Researcher: The target is a fluoroacetyl-CoA-specific thioesterase-like domain-containing protein from Thalassolituus.

Target sequence: MHIGQSYVFNYRVTESDTCALTATDQVKVLSTPQIVALMEHSARELLQPALVDGEALIVQTSILSVISPVSLGAELIIEASFQGVLHGLYETDISISDLAGVVARAQLVLSPGNTKDYYQAALKRQRGISAV

Starting 74-residue minibinder: MLRFLVTNPAGRVFQIEIEIADGLITVAARPAGAPPRDSPRQRYRYEPSASPEEIEAIARDLLEDIYVTLRRRN

Modelled complex:
Amino acid sequence: MHIGQSYVFNYRVTESDTCALTATDQVKVLSTPQIVALMEHSARELLQPALVDGEALIVQTSILSVISPVSLGAELIIEASFQGVLHGLYETDISISDLAGVVARAQLVLSPGNTKDYYQAALKRQRGISAV
Amino acid sequence: MLRFLVTNPAGRVFQIEIEIADGLITVAARPAGAPPRDSPRQRYRYEPSASPEEIEAIARDLLEDIYVTLRRRN
């Protein structure tokens, strides 16, 4: 995988992607949780070819900037760019844009690992808590 | 632009499009028979000084990355 290699897809904002800004449903914008979901999806699709069978990616660090609100029905371009490997972690820069410019931007740092090992680490942590 | 079909292990057919223009390599894949829409794509911006051999090698790498992705689709 080459530094600067990117995965790009288009996405149209649907009602399930939105939340109301107020107690009414008159103003619906793309929700921050869905922005994160789209960005994580893009990073996983970008990096998937670099993984061996049984590996998955766990997001360790996410630095998100939401720059502009996005309305229902907006047509977006989502781009995840590979920035390299530092200490065994995959670094990615992700942008979401429309024809007017960037509406959200993130840096995601992802750890490759076996999903069973990740689950066992969570169980080990829980056992330690229960023993206190 | 180069355009061709591939079949994944599940029997799904995809159209591959490779474009090298304006300093950009793009490899896109979409299900065959799907309406023309913006397809998911792997991209790489190459240096103006890159040789044709370097550009071709990177395009092959992007194509292989697309193949790995397509092998996992239902």

Where does it sit?

Modeller: The binder's fourth strand pairs with the target strand running from G4 to N10, near target E79. The binder's helix lies against target H2, Q5 and a helical patch around E45, Q48 and P49. All structures and outcomes here are computational estimates, not measurements.

Researcher: Binder P40, in the pairing strand, rests against target Y7. How would you classify P40G?

Modeller: Neutral in predicted affinity, so the starting sequence remains the working design. Glycine only grazes target Y7, V8 and F9. Small contact gains along the binder may offset the loss.

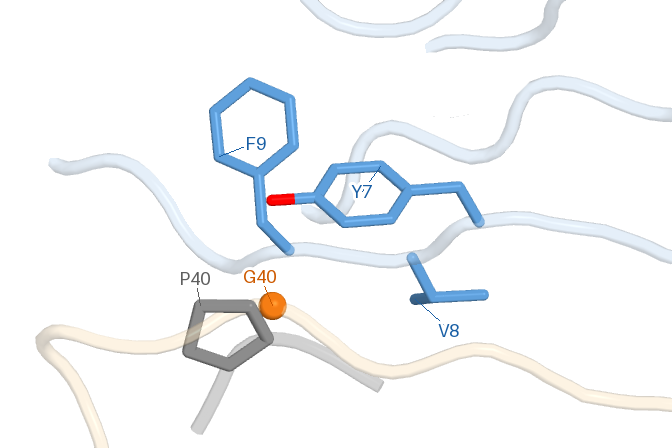
P40G near target Y7, V8 and F9, with the old side chain gray, the new one orange and target residues blue. The close-ups each come from a single predicted structure, whose polar contacts are dashed; the text follows the consensus of the predictions, so the two can differ.

Researcher: Binder R41 pairs backbones with target V8, packs against it and hydrogen-bonds to target N10. Does R41K damage binding?

Modeller: It doesn't; predicted binding is stable, and R41 stays. Lysine keeps both V8 contacts but loses the N10 bond, which therefore seems dispensable.

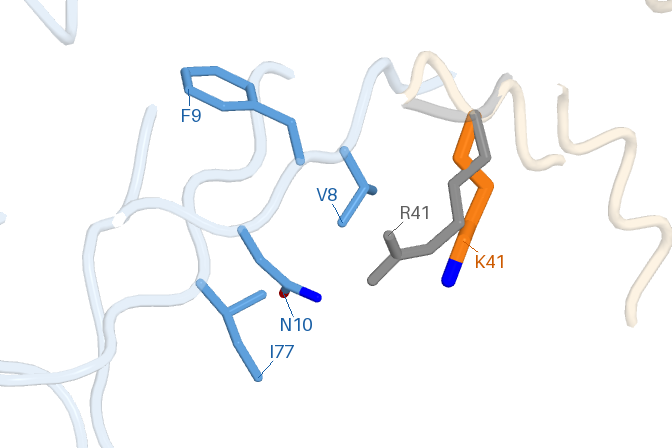
R41K beside target V8, F9 and N10.

Researcher: Binder D61, in the helix, hydrogen-bonds to target H2. Does D61L with R41H give the target a stronger partner?

Modeller: No, a far weaker one is predicted. The design has no reliable pose, so its contacts can't be read, and neither substitution can be blamed alone.

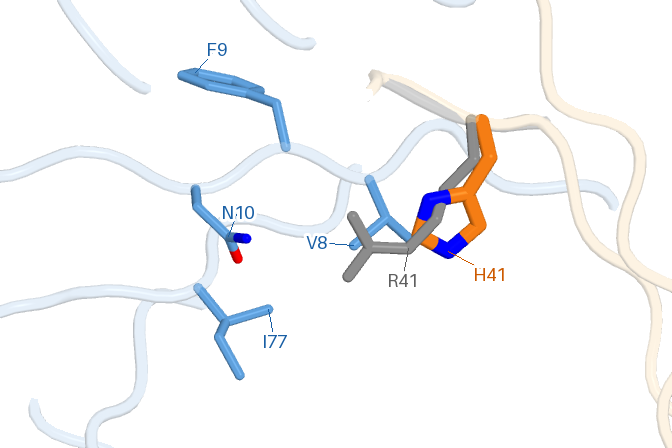
R41H beside target V8, F9 and N10.

Researcher: Binder A28, in the third strand, has no consistent target contact, while T69, in the helix, brushes target E45, Q48 and P49. Is A28S with T69N weaker or stronger?

Modeller: Stronger, the prediction suggests, and this becomes the working design. S28 still has no lasting contact. N69 packs against target Y7 and hydrogen-bonds to the E45 backbone, while binder V68 gains target Q48. The amide may anchor the helix, though the two substitutions share the credit.

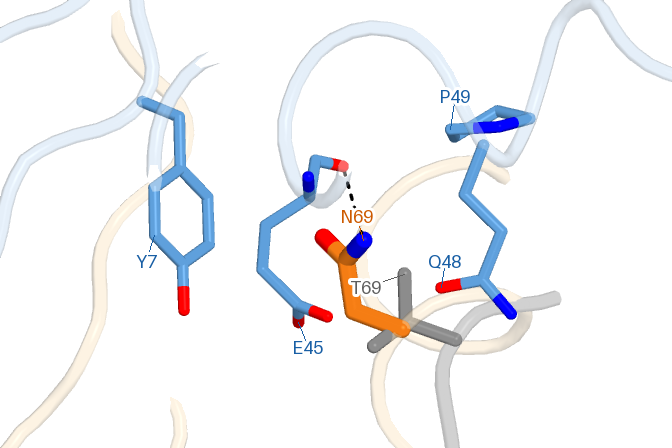
T69N among target Y7, E45, Q48 and P49.

Researcher: Binder R43 pairs backbones with target S6, packs against V8 and forms a salt bridge with E79. Does R43I weaken binding?

Modeller: Yes, it is predicted to, so R43 stays. Isoleucine keeps the pairing and packing, but removing the positive charge near E79 probably costs something.

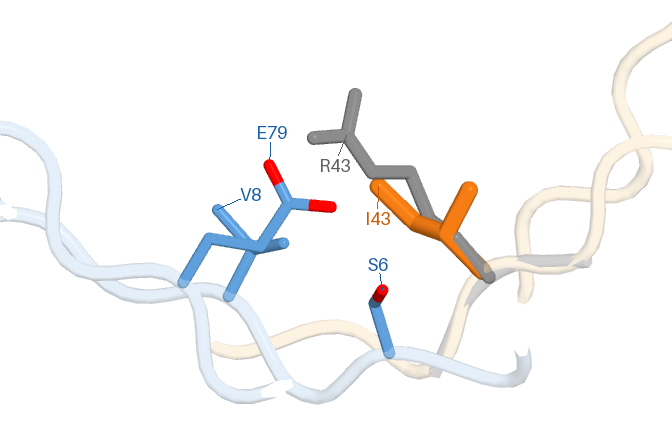
R43I beside target S6, V8 and E79.

Researcher: In the binder's helix, L62 touches target Q5, while D65 hydrogen-bonds to Q5 and touches P49. How would you classify L62F with D65E?

Modeller: Strongly affinity-reducing in the prediction, with no dependable pose. Two larger side chains might crowd the space around Q5, but there are no contacts to confirm that.

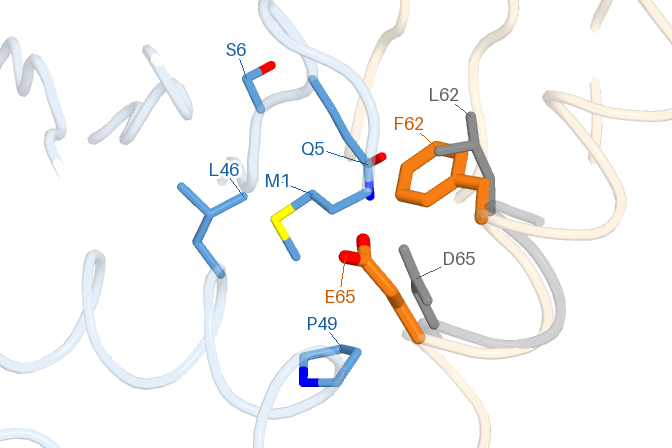
L62F and D65E, laid onto the earlier design's pose, near target M1, Q5, L46 and P49.

Researcher: Does R43T, replacing the arginine that reaches target V8 and E79, damage binding?

Modeller: It does; predicted binding suffers. Threonine keeps only the backbone bond to target S6. Like isoleucine, it suits a strand, but it seems too short and lacks the charge for this spot.

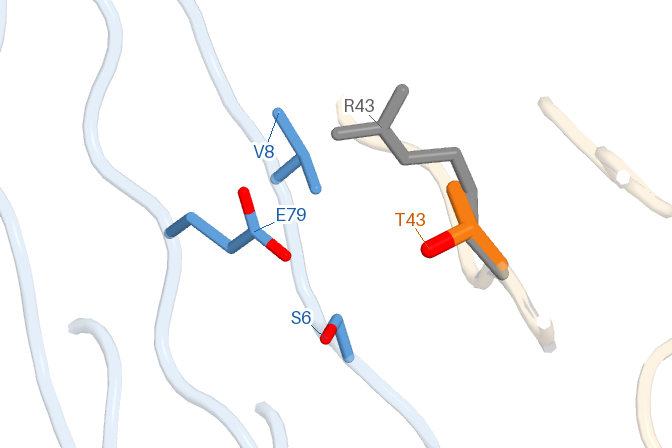
R43T beside target S6, V8 and E79.

Researcher: Binder N69 touches target Y7 and bonds to the E45 backbone. Does N69V make a stronger partner?

Modeller: No, a much weaker one in the model, so N69 stays. Valine leans on target Q48 and P49 instead, and binder V68 loses Q48. Valine's side chain cannot hydrogen-bond, which supports the idea of a polar anchor here.

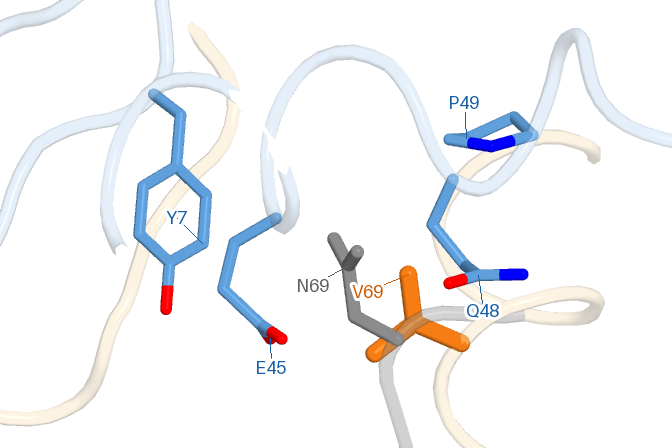
N69V among target Y7, E45, Q48 and P49.

Researcher: Is R41H alone, replacing the arginine at target V8 and N10, weaker or stronger?

Modeller: Far weaker, it appears from the prediction. Histidine keeps the V8 contacts but loses N10, and binder N69 leaves target Y7. Lysine lost N10 harmlessly, so a long, positive side chain may be what matters.

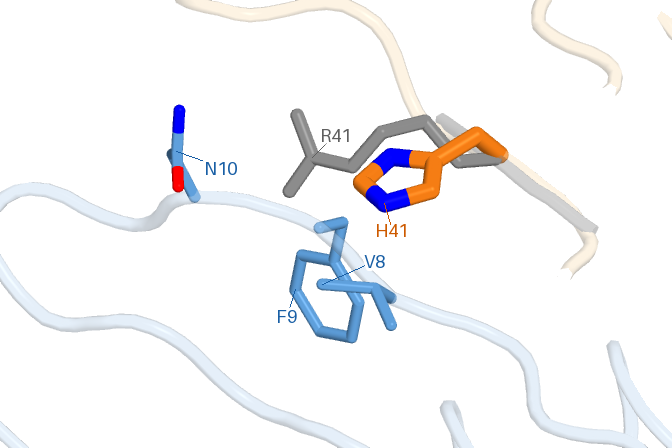
R41H beside target V8, F9 and N10.

Researcher: Binder Y44, in the pairing strand, covers target H2 and Q5, and D65 contacts Q5 and P49. Does Y44I with D65E weaken binding?

Modeller: Yes, the modelled binding is weaker. I44 touches target H2, G4 and Q5, and E65 adds target M1 to its old contacts. However, binder V68 loses target Q48 and P49, and R41 loses N10. The helix may shift unfavorably, but neither substitution is isolated.

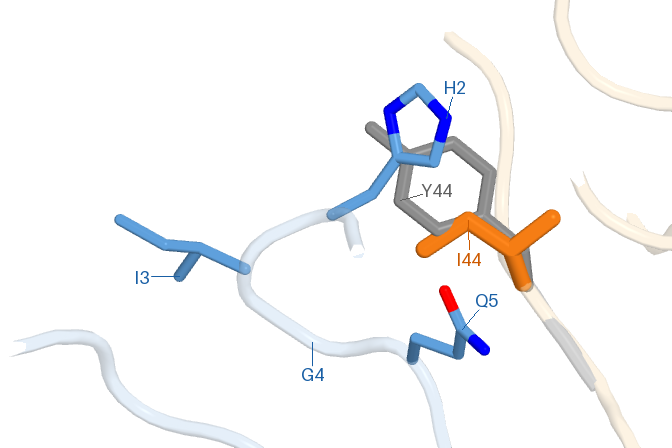
Y44I beside target H2, I3, G4 and Q5.

Researcher: Binder Q42, also in that strand, hydrogen-bonds to target Q5. How would you classify Q42M?

Modeller: Affinity-enhancing in the prediction, and it joins the working design. Methionine packs against target Y7 and L46, although binder N69 loses Y7. Covering that hydrophobic patch is probably worth more than the polar bond.

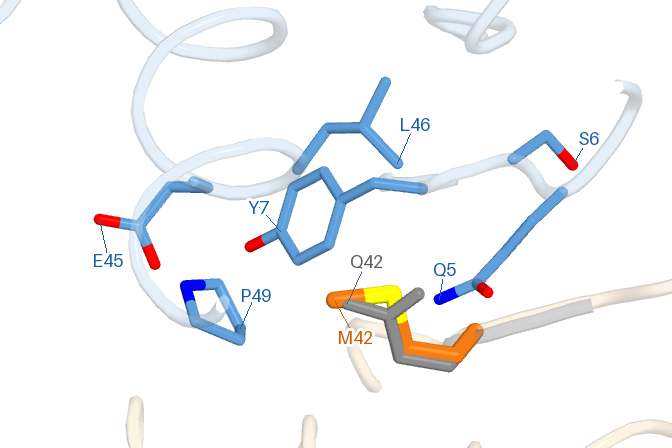
Q42M near target Q5, Y7 and L46.

Researcher: Binder I58, in the helix, touches target H2, and R43 forms the salt bridge to E79. Does R43Y with I58Y damage binding?

Modeller: It does; predicted binding suffers badly. Y58 still touches H2, and Y43 packs against target S6, V8 and E79, hydrogen-bonding to S6 and E79. Those contacts may not replace the charge, though either tyrosine could be responsible.

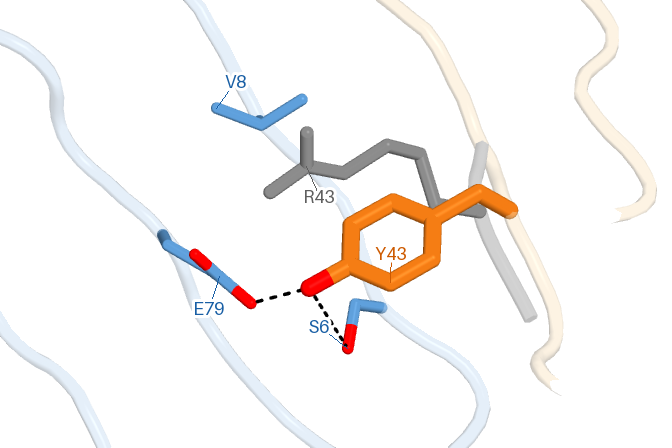
R43Y beside target S6, V8 and E79.

Researcher: Binder P40 rests on target Y7, and R72, late in the helix, on target Q48. Does P40R with R72E make a stronger partner?

Modeller: No, an equivalent one is expected, and neither is kept. R40 still touches Y7, while E72 has no stable contact. Both positions seem tolerant, unless the effects cancel.

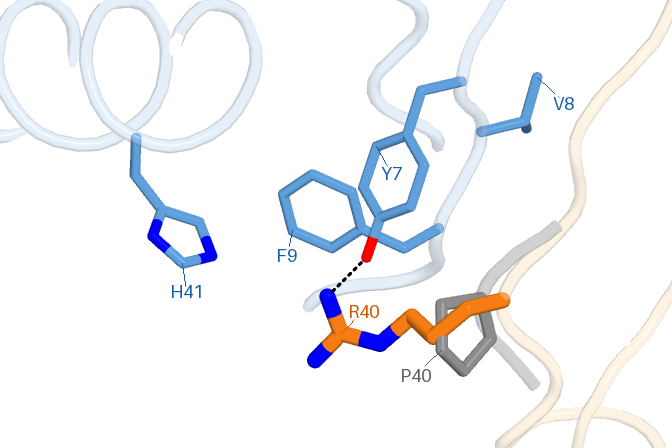
P40R near target Y7, V8, F9 and H41.

Researcher: Is P40I, replacing that same proline against target Y7, weaker or stronger?

Modeller: Stronger, by the prediction, and it enters the working design. Isoleucine also packs against Y7, while a few contacts elsewhere disappear, including binder M42 with target L46. The contacts don't explain the gain, but isoleucine's preference for strands might.

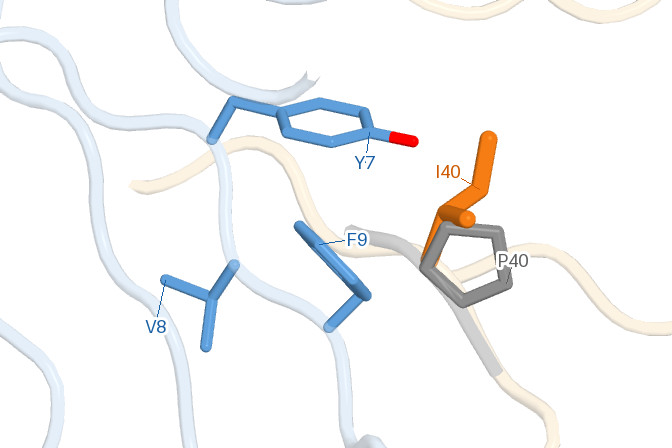
P40I near target Y7, V8 and F9.

Researcher: Does R43K, at the arginine contacting target S6, V8 and E79, weaken binding?

Modeller: No, predicted binding is about unchanged, and R43 stays. Lysine keeps S6 and V8 without the E79 salt bridge, while binder R73 gains one with target E45. Length and positive charge may matter more than that particular bridge.

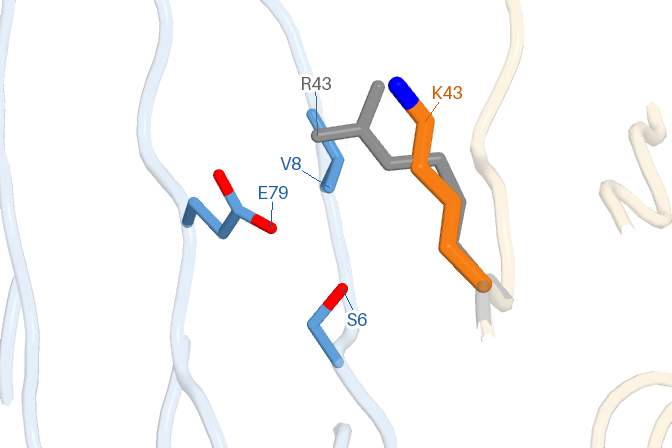
R43K beside target S6, V8 and E79.

Researcher: Binder L62 packs against target Q5. How would you classify L62T?

Modeller: Affinity-reducing in the model, so L62 stays. Threonine loses steady contact with the target, and new bonds from binder R73 to target Y7 and E45 don't compensate. It is probably too short, and it suits a helix less well.

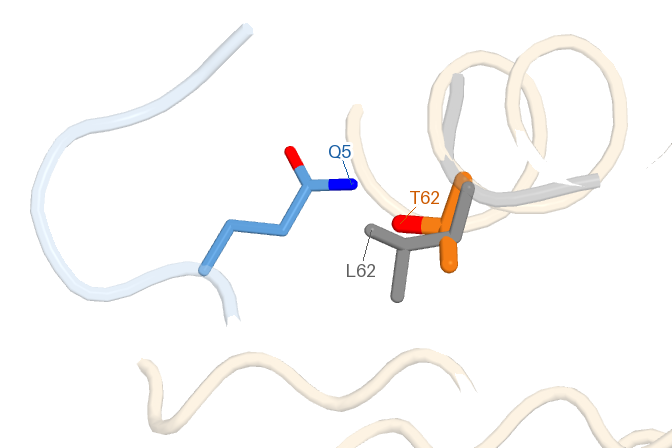
L62T near target Q5.

Researcher: Binder Y44 covers target H2 and Q5, and R72 now forms a salt bridge with target E45 besides touching Q48. Does Y44L with R72Q damage binding?

Modeller: It doesn't; computed binding holds steady, and the working design stands. L44 covers target H2, G4 and Q5, so a ring seems unnecessary. Q72 keeps Q48, and binder R73 takes over the E45 bridge.

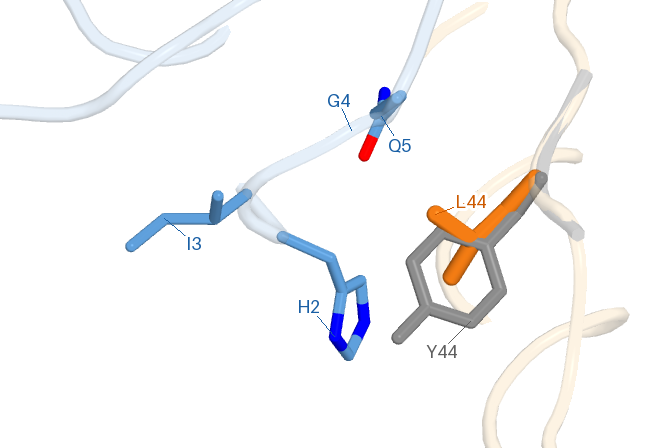
Y44L beside target H2, I3, G4 and Q5.

Researcher: Does R72M alone, replacing those contacts with target E45 and Q48, make a stronger partner?

Modeller: No, an equivalent one is predicted, so R72 stays. Methionine makes no lasting contact, but binder R73 again pairs with E45, which may explain the tolerance.

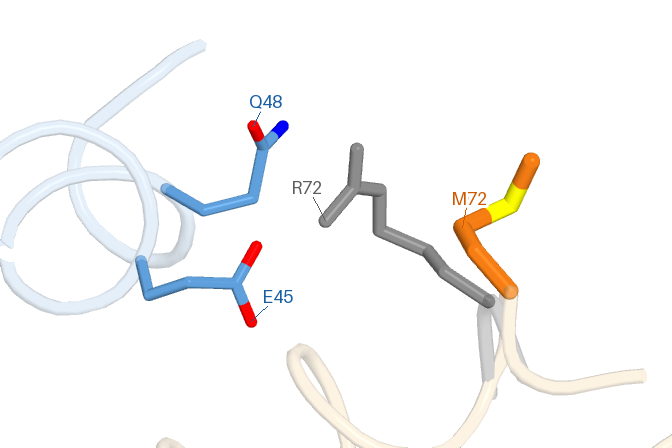
R72M near target E45 and Q48.

Researcher: Binder M42 packs against target Y7. Is M42I weaker or stronger?

Modeller: Apparently neither, in the prediction, and M42 stays. Isoleucine touches target Q5 instead, while binder R73 bonds to target Y7 and R43 loses its E79 bridge. Hydrophobic character may count for more than the exact contact.

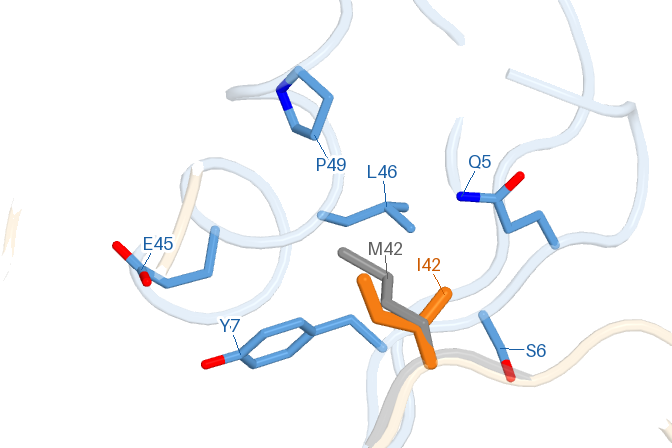
M42I near target Q5, Y7 and L46.

Researcher: Which design is best overall?

Modeller: The one carrying A28S, P40I, Q42M and T69N. It has a confidently modelled interface and is predicted to bind far better than the start.

Final sequence: MLRFLVTNPAGRVFQIEIEIADGLITVSARPAGAPPRDSIRMRYRYEPSASPEEIEAIARDLLEDIYVNLRRRN

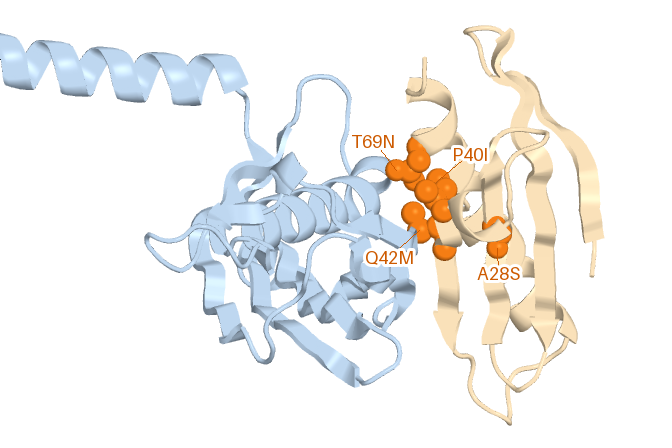
The final complex, with the target pale blue, the binder pale orange and side chains that differ from the start as orange spheres.

Researcher: What does this target want from a binder?

Modeller: The predictions favor a strand whose positions 41 and 43 pair with target V8 and S6 and carry long, positive side chains, either arginine or lysine. They favor isoleucine at 40 and methionine or isoleucine at 42, near target Y7. In the helix, they favor leucine at 62 against target Q5 and asparagine at 69 bonding to target E45. Position 72 is permissive, and 44 appears to accept leucine.

They disfavor histidine at 41, isoleucine or threonine at 43, threonine at 62 and valine at 69. Binder I58, D61 and D65 are sensible to keep, though they changed only in paired substitutions, all predicted to weaken binding.